# Mutations in a 64-residue minibinder against MraZ

The target is the bacterial transcriptional regulator MraZ.

Target sequence: MASFKGTYVHQLDAKARLAFPSRLRAQIPEGGTLTVSAENCLTFYPAVLWSDMERELATLDPLNPDARDTKRQLFGSAEDVTFDKQGRIPIPFHLRDHAGLTKEVVVMGVGDVIELWDATAWQKRHVRIVADASDIMRRARGGVPHSP

Starting binder: VRSRRERLRFFLEHLAAVLRNTKRVRRARMRAAGASEEDIERVSRRDQASIDAVERVLRRVRRR

Folding the sequences together gives this model.
């Protein structure tokens, strides 16, 4: 099982390619699949992990409408990518647009997968996560109640 | 994740979360573009149907 750790900052080049840190790339020499995430970021799945998921989805009844719709949602934005000689992957426009990637990209290991964040969006999310935790602690100590 | 089934379950949970966020963002974009509340709710119901479909598959995967 791949174990991706660490946070790195790299830049998109003029051709919208992004270098992966060598420590992450060494675990996934064949590349993988890039797609949208639950948040406004991208998730990179190692090829082995993506293939395992495809095989499991294939065991679902192919005539079941829910299974077909699920596959449609899952594969509709996904893009296979491979590393070039400099360890870079191309990021297609529709994925860059989804994640708001402009120049600096945070490349972050998250266990089984790698996430790609616009650096500015990552900073805003990090600040918000800390503020939410502070609100929880303040409420526990008798702060003003507010909806989550 | 130890098994392929457990990895699929985790992935489907993330997909459902992606679809919920997409619904929220699309509602906001439509409202900002001046779409009627009727059109927003119609599109939202379609987005919700996709979320519900994934959740029904997820329930089947969890029971197996």
């Amino acid at each position: 099982m791949a174990s991706f750790k660490g946070t790195y900052v790299h830049q998109l080049d003029a051709k919208a390619r992004l270098a992966f840190p060598s420590r992450l790339r060494a675990q996934i020499p064949e590349g993988g699949t890039l797609t949208v995430s639950a948040e406004n970021c991208l998730t990179f799945y190692p090829a082995v992990l993506w293939s395992d998921m495809e095989r499991e989805l294939a065991t679902l009844d192919p005539l079941n409408p829910d299974a077909r719709d699920t596959k449609r949602q899952l594969f509709g934005s996904a893009e296979d990518v491979t590393f070039d000689k400099q360890g870079r992957i191309p990021i297609p426009f529709h994925l860059r647009d989804h994640a708001g990637l402009t120049k600096e990209v945070v490349v972050m290991g998250v266990g089984d997968v790698i996430e790609l964040w616009d650096a500015t969006a990552w900073q805003k999310r990090h600040v918000r996560i800390v503020a939410d935790a502070s609100d929880i602690m303040r409420r526990a100590r008798g702060g003003v109640p507010h909806s989550p | 994740v130890r098994s392929r089934r457990e990895r699929l379950r985790f992935f489907l949970e993330h997909l459902a979360a992606v679809l919920r966020n997409t619904k929220r963002v699309r509602r906001a974009r439509m409202r900002a573009a001046g779409a009627s509340e009727e059109d927003i709710e119609r599109v939202s119901r379609r987005d919700q149907a996709s979320i519900d479909a994934v959740e029904r598959v997820l329930r089947r995967v969890r029971r197996r």

Every structure and every verdict on binding below was computed from a modelled interface, and none was measured.

## V57I and R60D

The first candidate carried two mutations in the binder's helix 2, V57I and R60D, and its predicted affinity was about the same as that of the starting design. The starting design therefore stayed as the baseline.

Val57 of the binder had rested against the target's Asp66. Ile57, one carbon larger, still touched Asp66 and also reached the target's Leu60 and Ala67. Arg60 had only grazed the target's Asn64, and Asp60 had no lasting contact at all. The whole binder also settled slightly differently. Binder Arg29 gained a salt bridge with target Asp97, while in helix 1 Arg4 lost Asp52, Arg7 lost Leu49 and Leu15 lost Gln73. The likely reading is that the extra greasy contact at 57 was offset by these losses, though the two mutations were not tested apart.

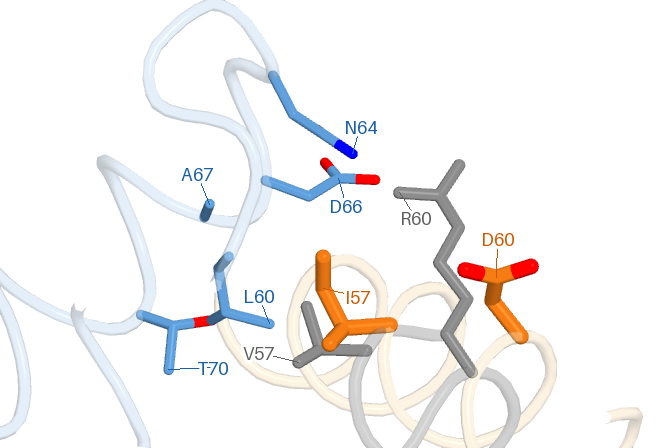
Close-up of V57I and R60D, with the old side chains in gray, the new ones in orange and the target's Leu60, Asn64, Asp66, Ala67 and Thr70 in blue. Each close-up shows one of several predicted models, with close polar atoms joined by dashes; the discussion ignores those that don't recur across predictions.

## F11Y, L12V and S50Y

The next candidate combined F11Y and L12V in helix 1 with S50Y in helix 2, and it was a poorer predicted binder than the baseline. It was dropped.

In the baseline, binder Phe11 was buried among the target's Tyr45, Trp50, Met53 and Leu74. Leu12 brushed target Thr70, and Ser50 lay at the edge of target Asp69 and Gln73. The model could not place this candidate dependably, so its new contacts cannot be read. One plausible factor is that tyrosine brings a polar hydroxyl into the mostly greasy surroundings of position 11, but three mutations came together and none can be singled out.

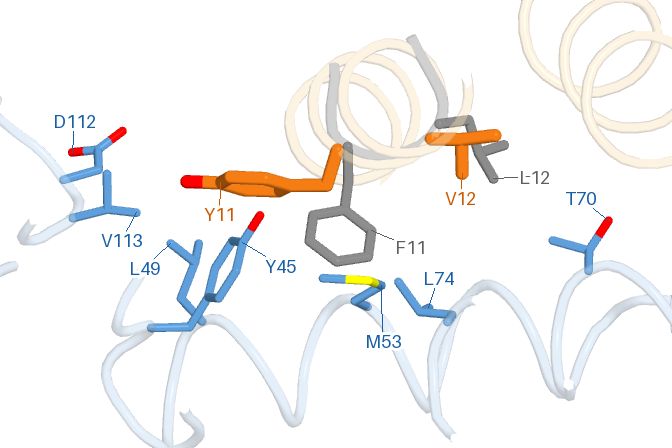
Close-up of F11Y and L12V, with the target's Tyr45, Leu49, Met53, Thr70, Leu74, Asp112 and Val113.

## R7A

A single mutation in helix 1, R7A, was predicted to strengthen binding. This candidate became the new baseline.

The result is instructive because a salt bridge was given up. Binder Arg7 had paired with the target's Asp52 and lain against Leu49. Ala7 kept only light contact, with target Asp52 and Met53. Around it, however, binder Arg4 came up against target Arg55, and binder Phe10 now met the target's Tyr45 and Val113. Since alanine is much smaller than arginine, it probably let the neighbouring side chains sit closer to the target, and that seems to have been worth more than the lost charge pair.

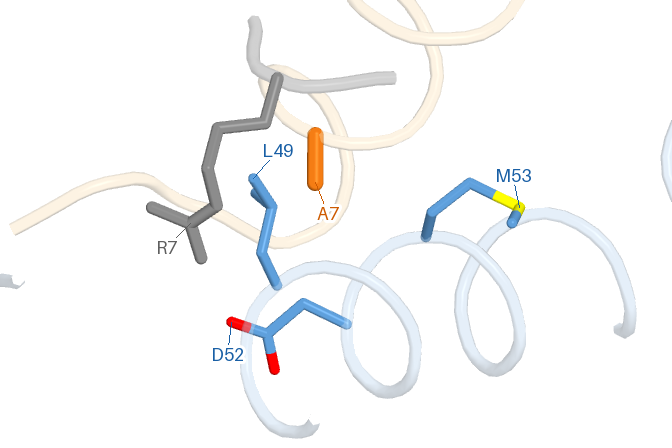
Close-up of R7A, with the target's Leu49, Asp52 and Met53.

## L12F

L12F, alone on the new baseline, was far less likely to bind, by the model. The baseline was kept.

Leu12, in helix 1, did little at the interface beyond grazing the target's Thr70. Phenylalanine is bulkier, and the model found no dependable placement for the candidate carrying it. A likely cause is crowding: the large Phe11 was still next door, and there may have been no room for a second ring.

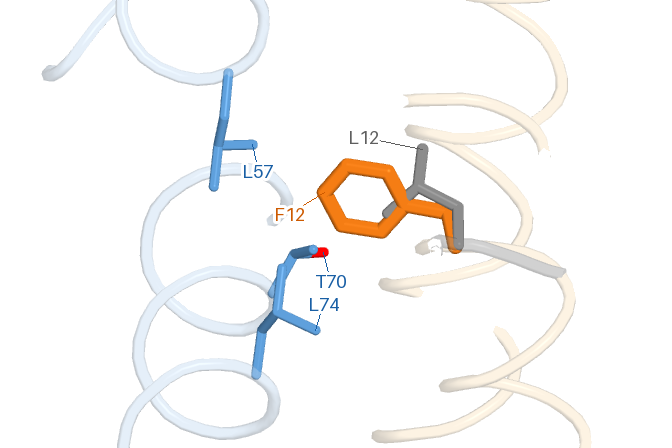
Close-up of L12F, the variant laid onto the earlier design's pose, with the target's Leu57, Thr70 and Leu74.

## L8F

L8F, also in helix 1, was predicted to weaken binding, and the baseline again stood.

Here the contacts of the mutated residue itself did not change. Leu8 and Phe8 both lay against the target's Met53, Glu56 and Leu57. The differences were in the neighbours. Binder Arg4 exchanged target Arg55 for Glu56, and binder Ala53 gained Asp69, but binder Ala7 let go of Asp52 and binder Phe10 lost Val113. The larger ring may have pushed the helix a little out of register with the target while adding no contact of its own.

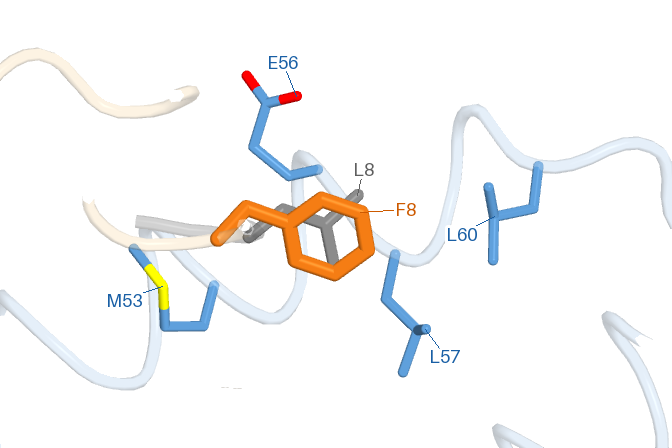
Close-up of L8F, with the target's Met53, Glu56, Leu57 and Leu60.

## F10L and L15Y

With F10L and L15Y together in helix 1, the candidate was far inferior to the baseline by the score, and it was not carried forward.

Binder Phe10 had been touching the target's Tyr45 and Val113, and binder Leu15 had covered Gln73 and Leu74. No trustworthy pose came back for the pair, so what replaced those contacts is unknown. Leucine is smaller than phenylalanine and lacks its ring, while tyrosine adds bulk and a hydroxyl where a compact greasy residue had fitted. Either change could have done the harm.

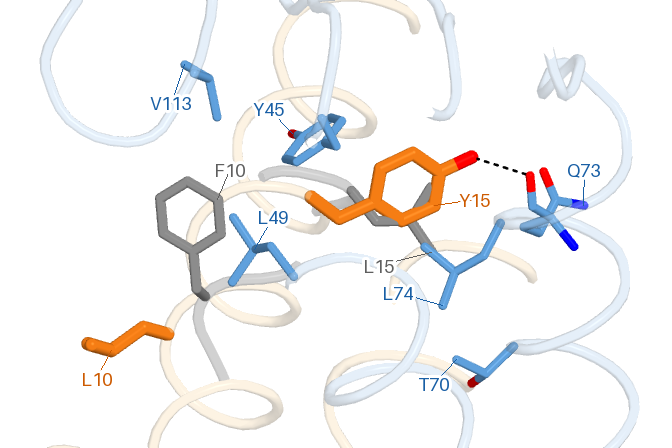
Close-up of L15Y and F10L, with the target's Tyr45, Leu49, Thr70, Gln73, Leu74 and Val113.

## R4I and R56N

This candidate replaced two arginines, one in each helix, through R4I and R56N. Predicted affinity decreased by a large margin, and the baseline was unchanged.

Binder Arg4 had lain against the target's Asp52 and Arg55, and binder Arg56 had formed a salt bridge with Asp66. Neither isoleucine nor asparagine carries a charge, so both mutations took positive charge away from the neighbourhood of target acids. That probably contributed, but the model gave no reliable pose, and the two losses cannot be weighed separately.

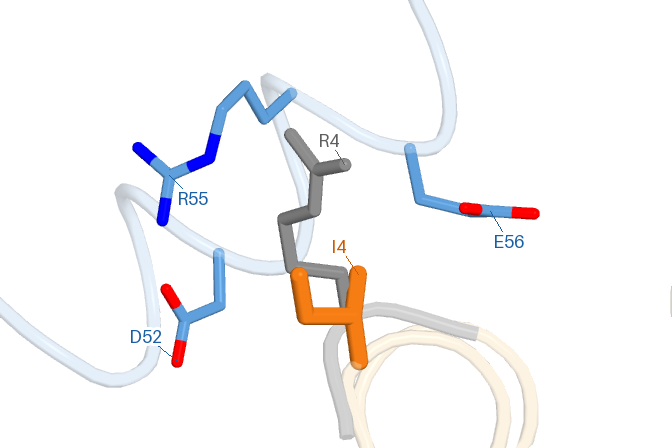
Close-up of R4I, with the target's Asp52, Arg55 and Glu56.

## A7S, L15I and S50Y

Three mutations were combined next: A7S and L15I in helix 1, and S50Y in helix 2. The candidate was a much poorer predicted binder, and the baseline remained in place.

Before the change, binder Ala7 touched the target's Asp52 and Met53, Leu15 covered Gln73 and Leu74, and Ser50 skimmed Gln73. The new contacts could not be modelled with confidence. A7S and L15I are modest changes in size, whereas S50Y puts a large ring where a small residue had been, so S50Y is a reasonable suspect. It had also been present in the earlier triple mutant that fared worse, but it was never tested alone.

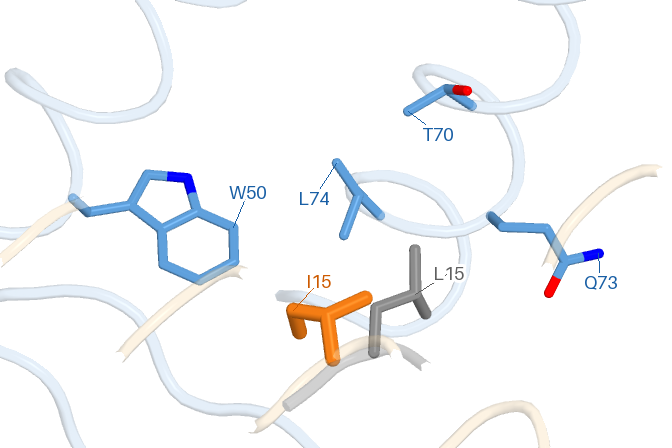
Close-up of L15I, with the target's Trp50, Thr70, Gln73 and Leu74.

## V57L

V57L, a single mutation in helix 2, left predicted binding about where it was. The baseline did not move.

Binder Val57 had touched the target's Asp66. Leu57 swapped that contact for three others, with the target's Leu60, Ala67 and Thr70. As with isoleucine earlier, more greasy surface at this position changed the contacts without a visible gain, which suggests that position 57 tolerates several aliphatic side chains.

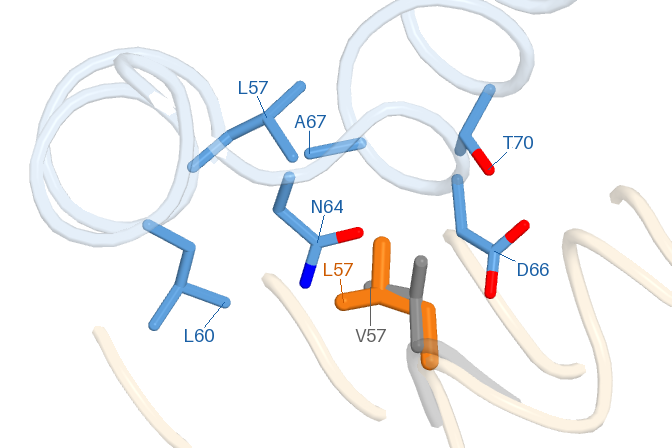
Close-up of V57L, with the target's Leu57, Leu60, Asn64, Asp66, Ala67 and Thr70.

## H14R

H14R, in helix 1, gave a candidate that was superior to the baseline by the score, and it became the new baseline.

Binder His14 had made hydrogen bonds to target Tyr45 and to the backbone of target Val36, and had rested on Ser37. Arg14 kept a hydrogen bond with Tyr45, lay against that ring, and added a hydrogen bond to target Thr43. Arginine is longer than histidine and reliably positive, which probably helped it hold this polar patch of strand.

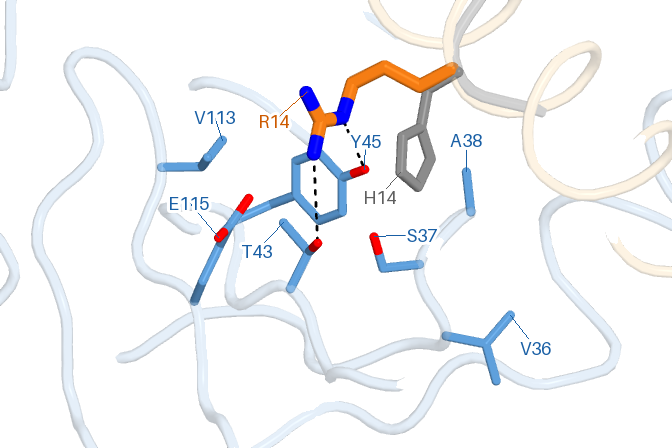
Close-up of H14R, with the target's Val36, Ser37, Ala38, Thr43, Tyr45, Val113 and Glu115.

## L12F and V57L

L12F returned, this time paired with V57L from helix 2, and the candidate was again predicted to bind far more weakly than the baseline, which was retained.

Binder Leu12 had only brushed the target's Thr70 and Leu74, and binder Val57 had touched Asp66. No dependable pose was found for the pair. V57L alone had been neutral and L12F alone had been very harmful, so Phe12 is the likelier source of the trouble, although both earlier tests were made before Arg14 was present.

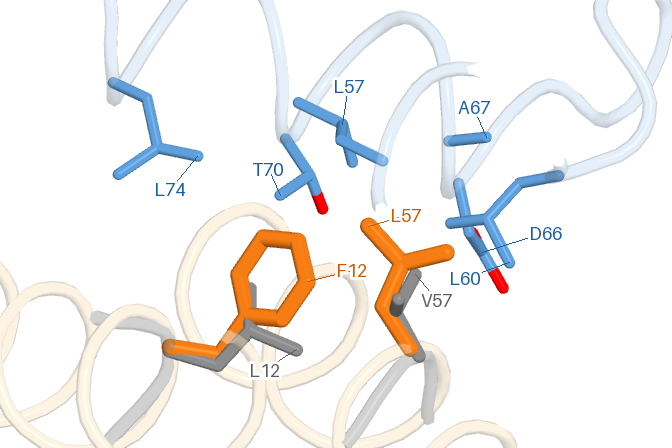
Close-up of V57L and L12F, the variant laid onto the earlier design's pose, with the target's Leu57, Leu60, Asp66, Ala67, Thr70 and Leu74.

## A35S

A35S, in a loop of the binder, made no appreciable difference to predicted affinity, and the baseline was kept.

Neither Ala35 nor Ser35 had any lasting contact with the target. A small polar side chain in place of a small greasy one, away from the interface, would be expected to matter little.

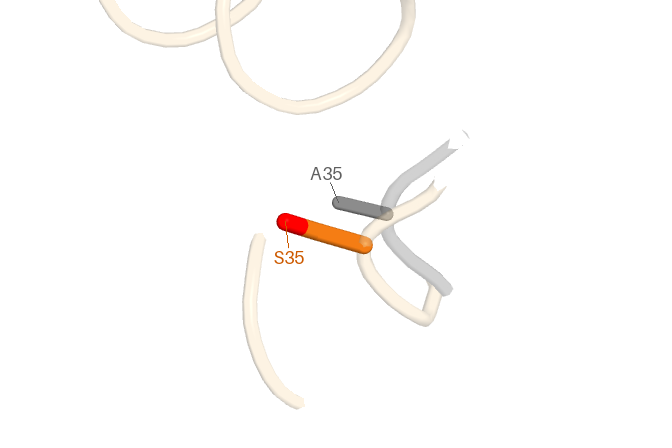
Close-up of A35S, where no target residue is close enough to be drawn.

## F11A, L12F and A53I

This candidate combined F11A and L12F in helix 1 with A53I in helix 2. It was more likely to bind than the baseline, by the model, and was carried forward.

Binder Phe11 had touched the target's Tyr45, Leu49, Trp50, Met53 and Leu74. Ala11 kept Tyr45, Leu49 and Met53. Phe12, where leucine had made only passing contact, now sat against the target's Met53, Glu56 and Leu57. Ile53 kept alanine's contact with target Asp66 and added Leu60, Ala67 and Thr70. The binder also shifted on the target: Arg4 formed a salt bridge with Asp52 and reached Met1, Arg2 met Asp112, and Ala7 lost Asp52 and Met53.

Phe12 had failed twice beside Phe11, so the smaller Ala11 probably made room for it. A53I could have helped too, and the three were not separated.

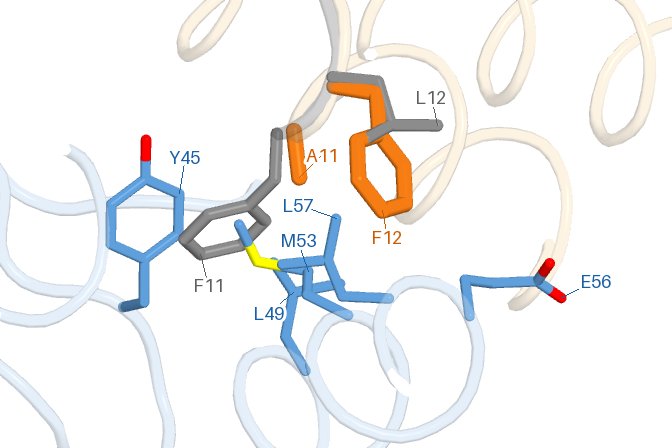
Close-up of F11A and L12F, the old binder laid onto the new pose, with the target's Tyr45, Leu49, Met53, Glu56 and Leu57.

## A16I and V25T

A16I and V25T, both in helix 1, came next, and predicted affinity increased. The candidate replaced the baseline.

The contacts do not explain this. Neither position touched the target before or after, and the listed changes elsewhere were losses: binder Arg14 gave up its hydrogen bond to target Thr43, Ser50 its hydrogen bond to Gln73, and Ile53 its contact with Thr70. An effect within the binder itself is possible, but nothing here shows it.

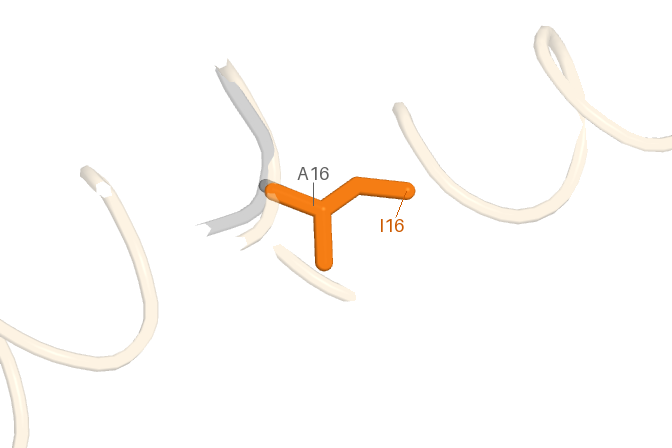
Close-up of A16I, where no target residue is close enough to be drawn.

## V1Y, R14W and L19N

V1Y near the start of the chain, with R14W and L19N in helix 1, made a candidate far less likely to bind, by the model. It was set aside.

Binder Arg14 had by now formed a salt bridge with the target's Glu115 and lain against Tyr45 and Val113. Trp14 touched Val110, Val113 and Glu115 and made a hydrogen bond to Thr43, but it could not replace the charge pair. Leu19 had covered target Gln73 and Leu74, which Asn19 only grazed. Tyr1 lost the faint contact Val1 had with Met1. Elsewhere, binder Phe10 gained Asp112 and Val113 and Lys23 gained a hydrogen bond to Gln73, while Leu15 lost Met53, Val18 lost Val36 and Asn21 lost its hydrogen bond to the backbone of Ala38. Losing positive charge at 14 and greasy surface at 19 probably both hurt, in proportions unknown.

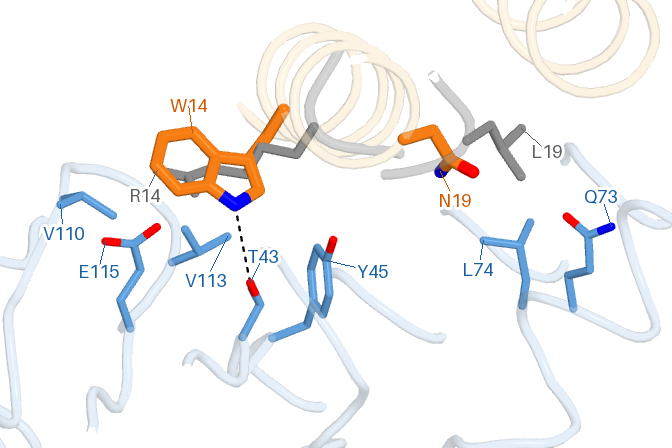
Close-up of R14W and L19N, with the target's Thr43, Tyr45, Gln73, Leu74, Val110, Val113 and Glu115.

## F10W

F10W, in helix 1, scored level with the baseline, which stayed as it was.

By this stage binder Phe10 only skimmed the target's Asp112, and Trp10 had no steady contact. One large aromatic ring replaced another at a spot that was doing little, so a neutral prediction is unsurprising.

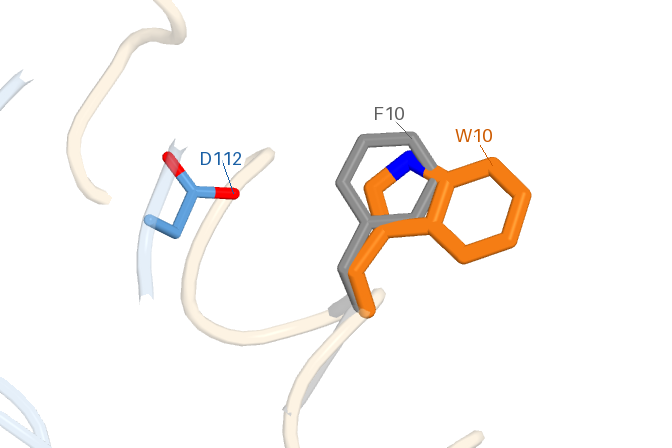
Close-up of F10W, with the target's Asp112.

## The overall best design

The best design overall was the candidate that added A16I and V25T. It carries R7A, F11A, L12F, H14R, A16I, V25T and A53I, and is predicted to bind far better than the starting design.

Final binder: VRSRREALRFAFERLIAVLRNTKRTRRARMRAAGASEEDIERVSRRDQASIDIVERVLRRVRRR

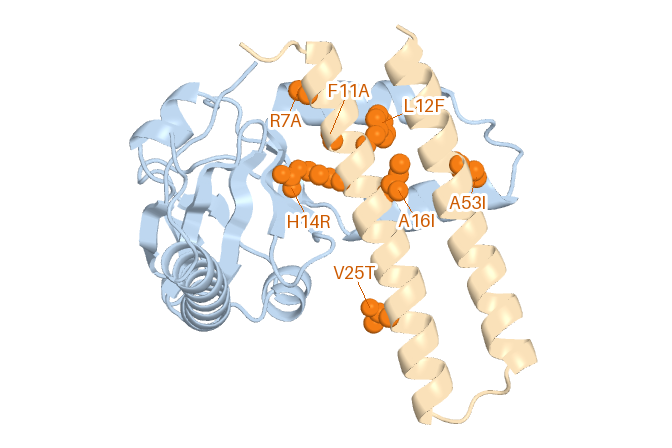
The whole final complex, with the target in pale blue, the binder in pale orange and the side chains that differ from the start as orange spheres.

## What MraZ wants from a binder

The predictions favor a first helix that lays greasy side chains along the target's Leu49, Met53, Leu57 and Leu74. Leucine suits position 8, where phenylalanine was predicted to be worse. Leucine is also the safer choice at 15 and 19, although the alternatives there were tried only alongside other mutations. Phenylalanine at 12 looks useful only with a small neighbour such as alanine at 11, and even that rests on a candidate that also carried A53I.

Positive charge belongs near the target's acids. Arginine at 14 was favored over histidine and can pair with Glu115. Arginine at 4 can pair with Asp52, and its loss coincided with a large predicted drop, though R56N was present too. Yet charge is not always best: alanine at 7 was preferred to arginine, despite the salt bridge it cost.

On helix 2, isoleucine at 53 fits beside Leu60, Asp66 and Ala67 of the target, while position 57 accepts valine, isoleucine or leucine about equally. What to avoid is bulk without room for it, as with phenylalanine at 12 beside another phenylalanine and perhaps tyrosine at 50, and the removal of charge or greasy surface where the target offers a partner for it.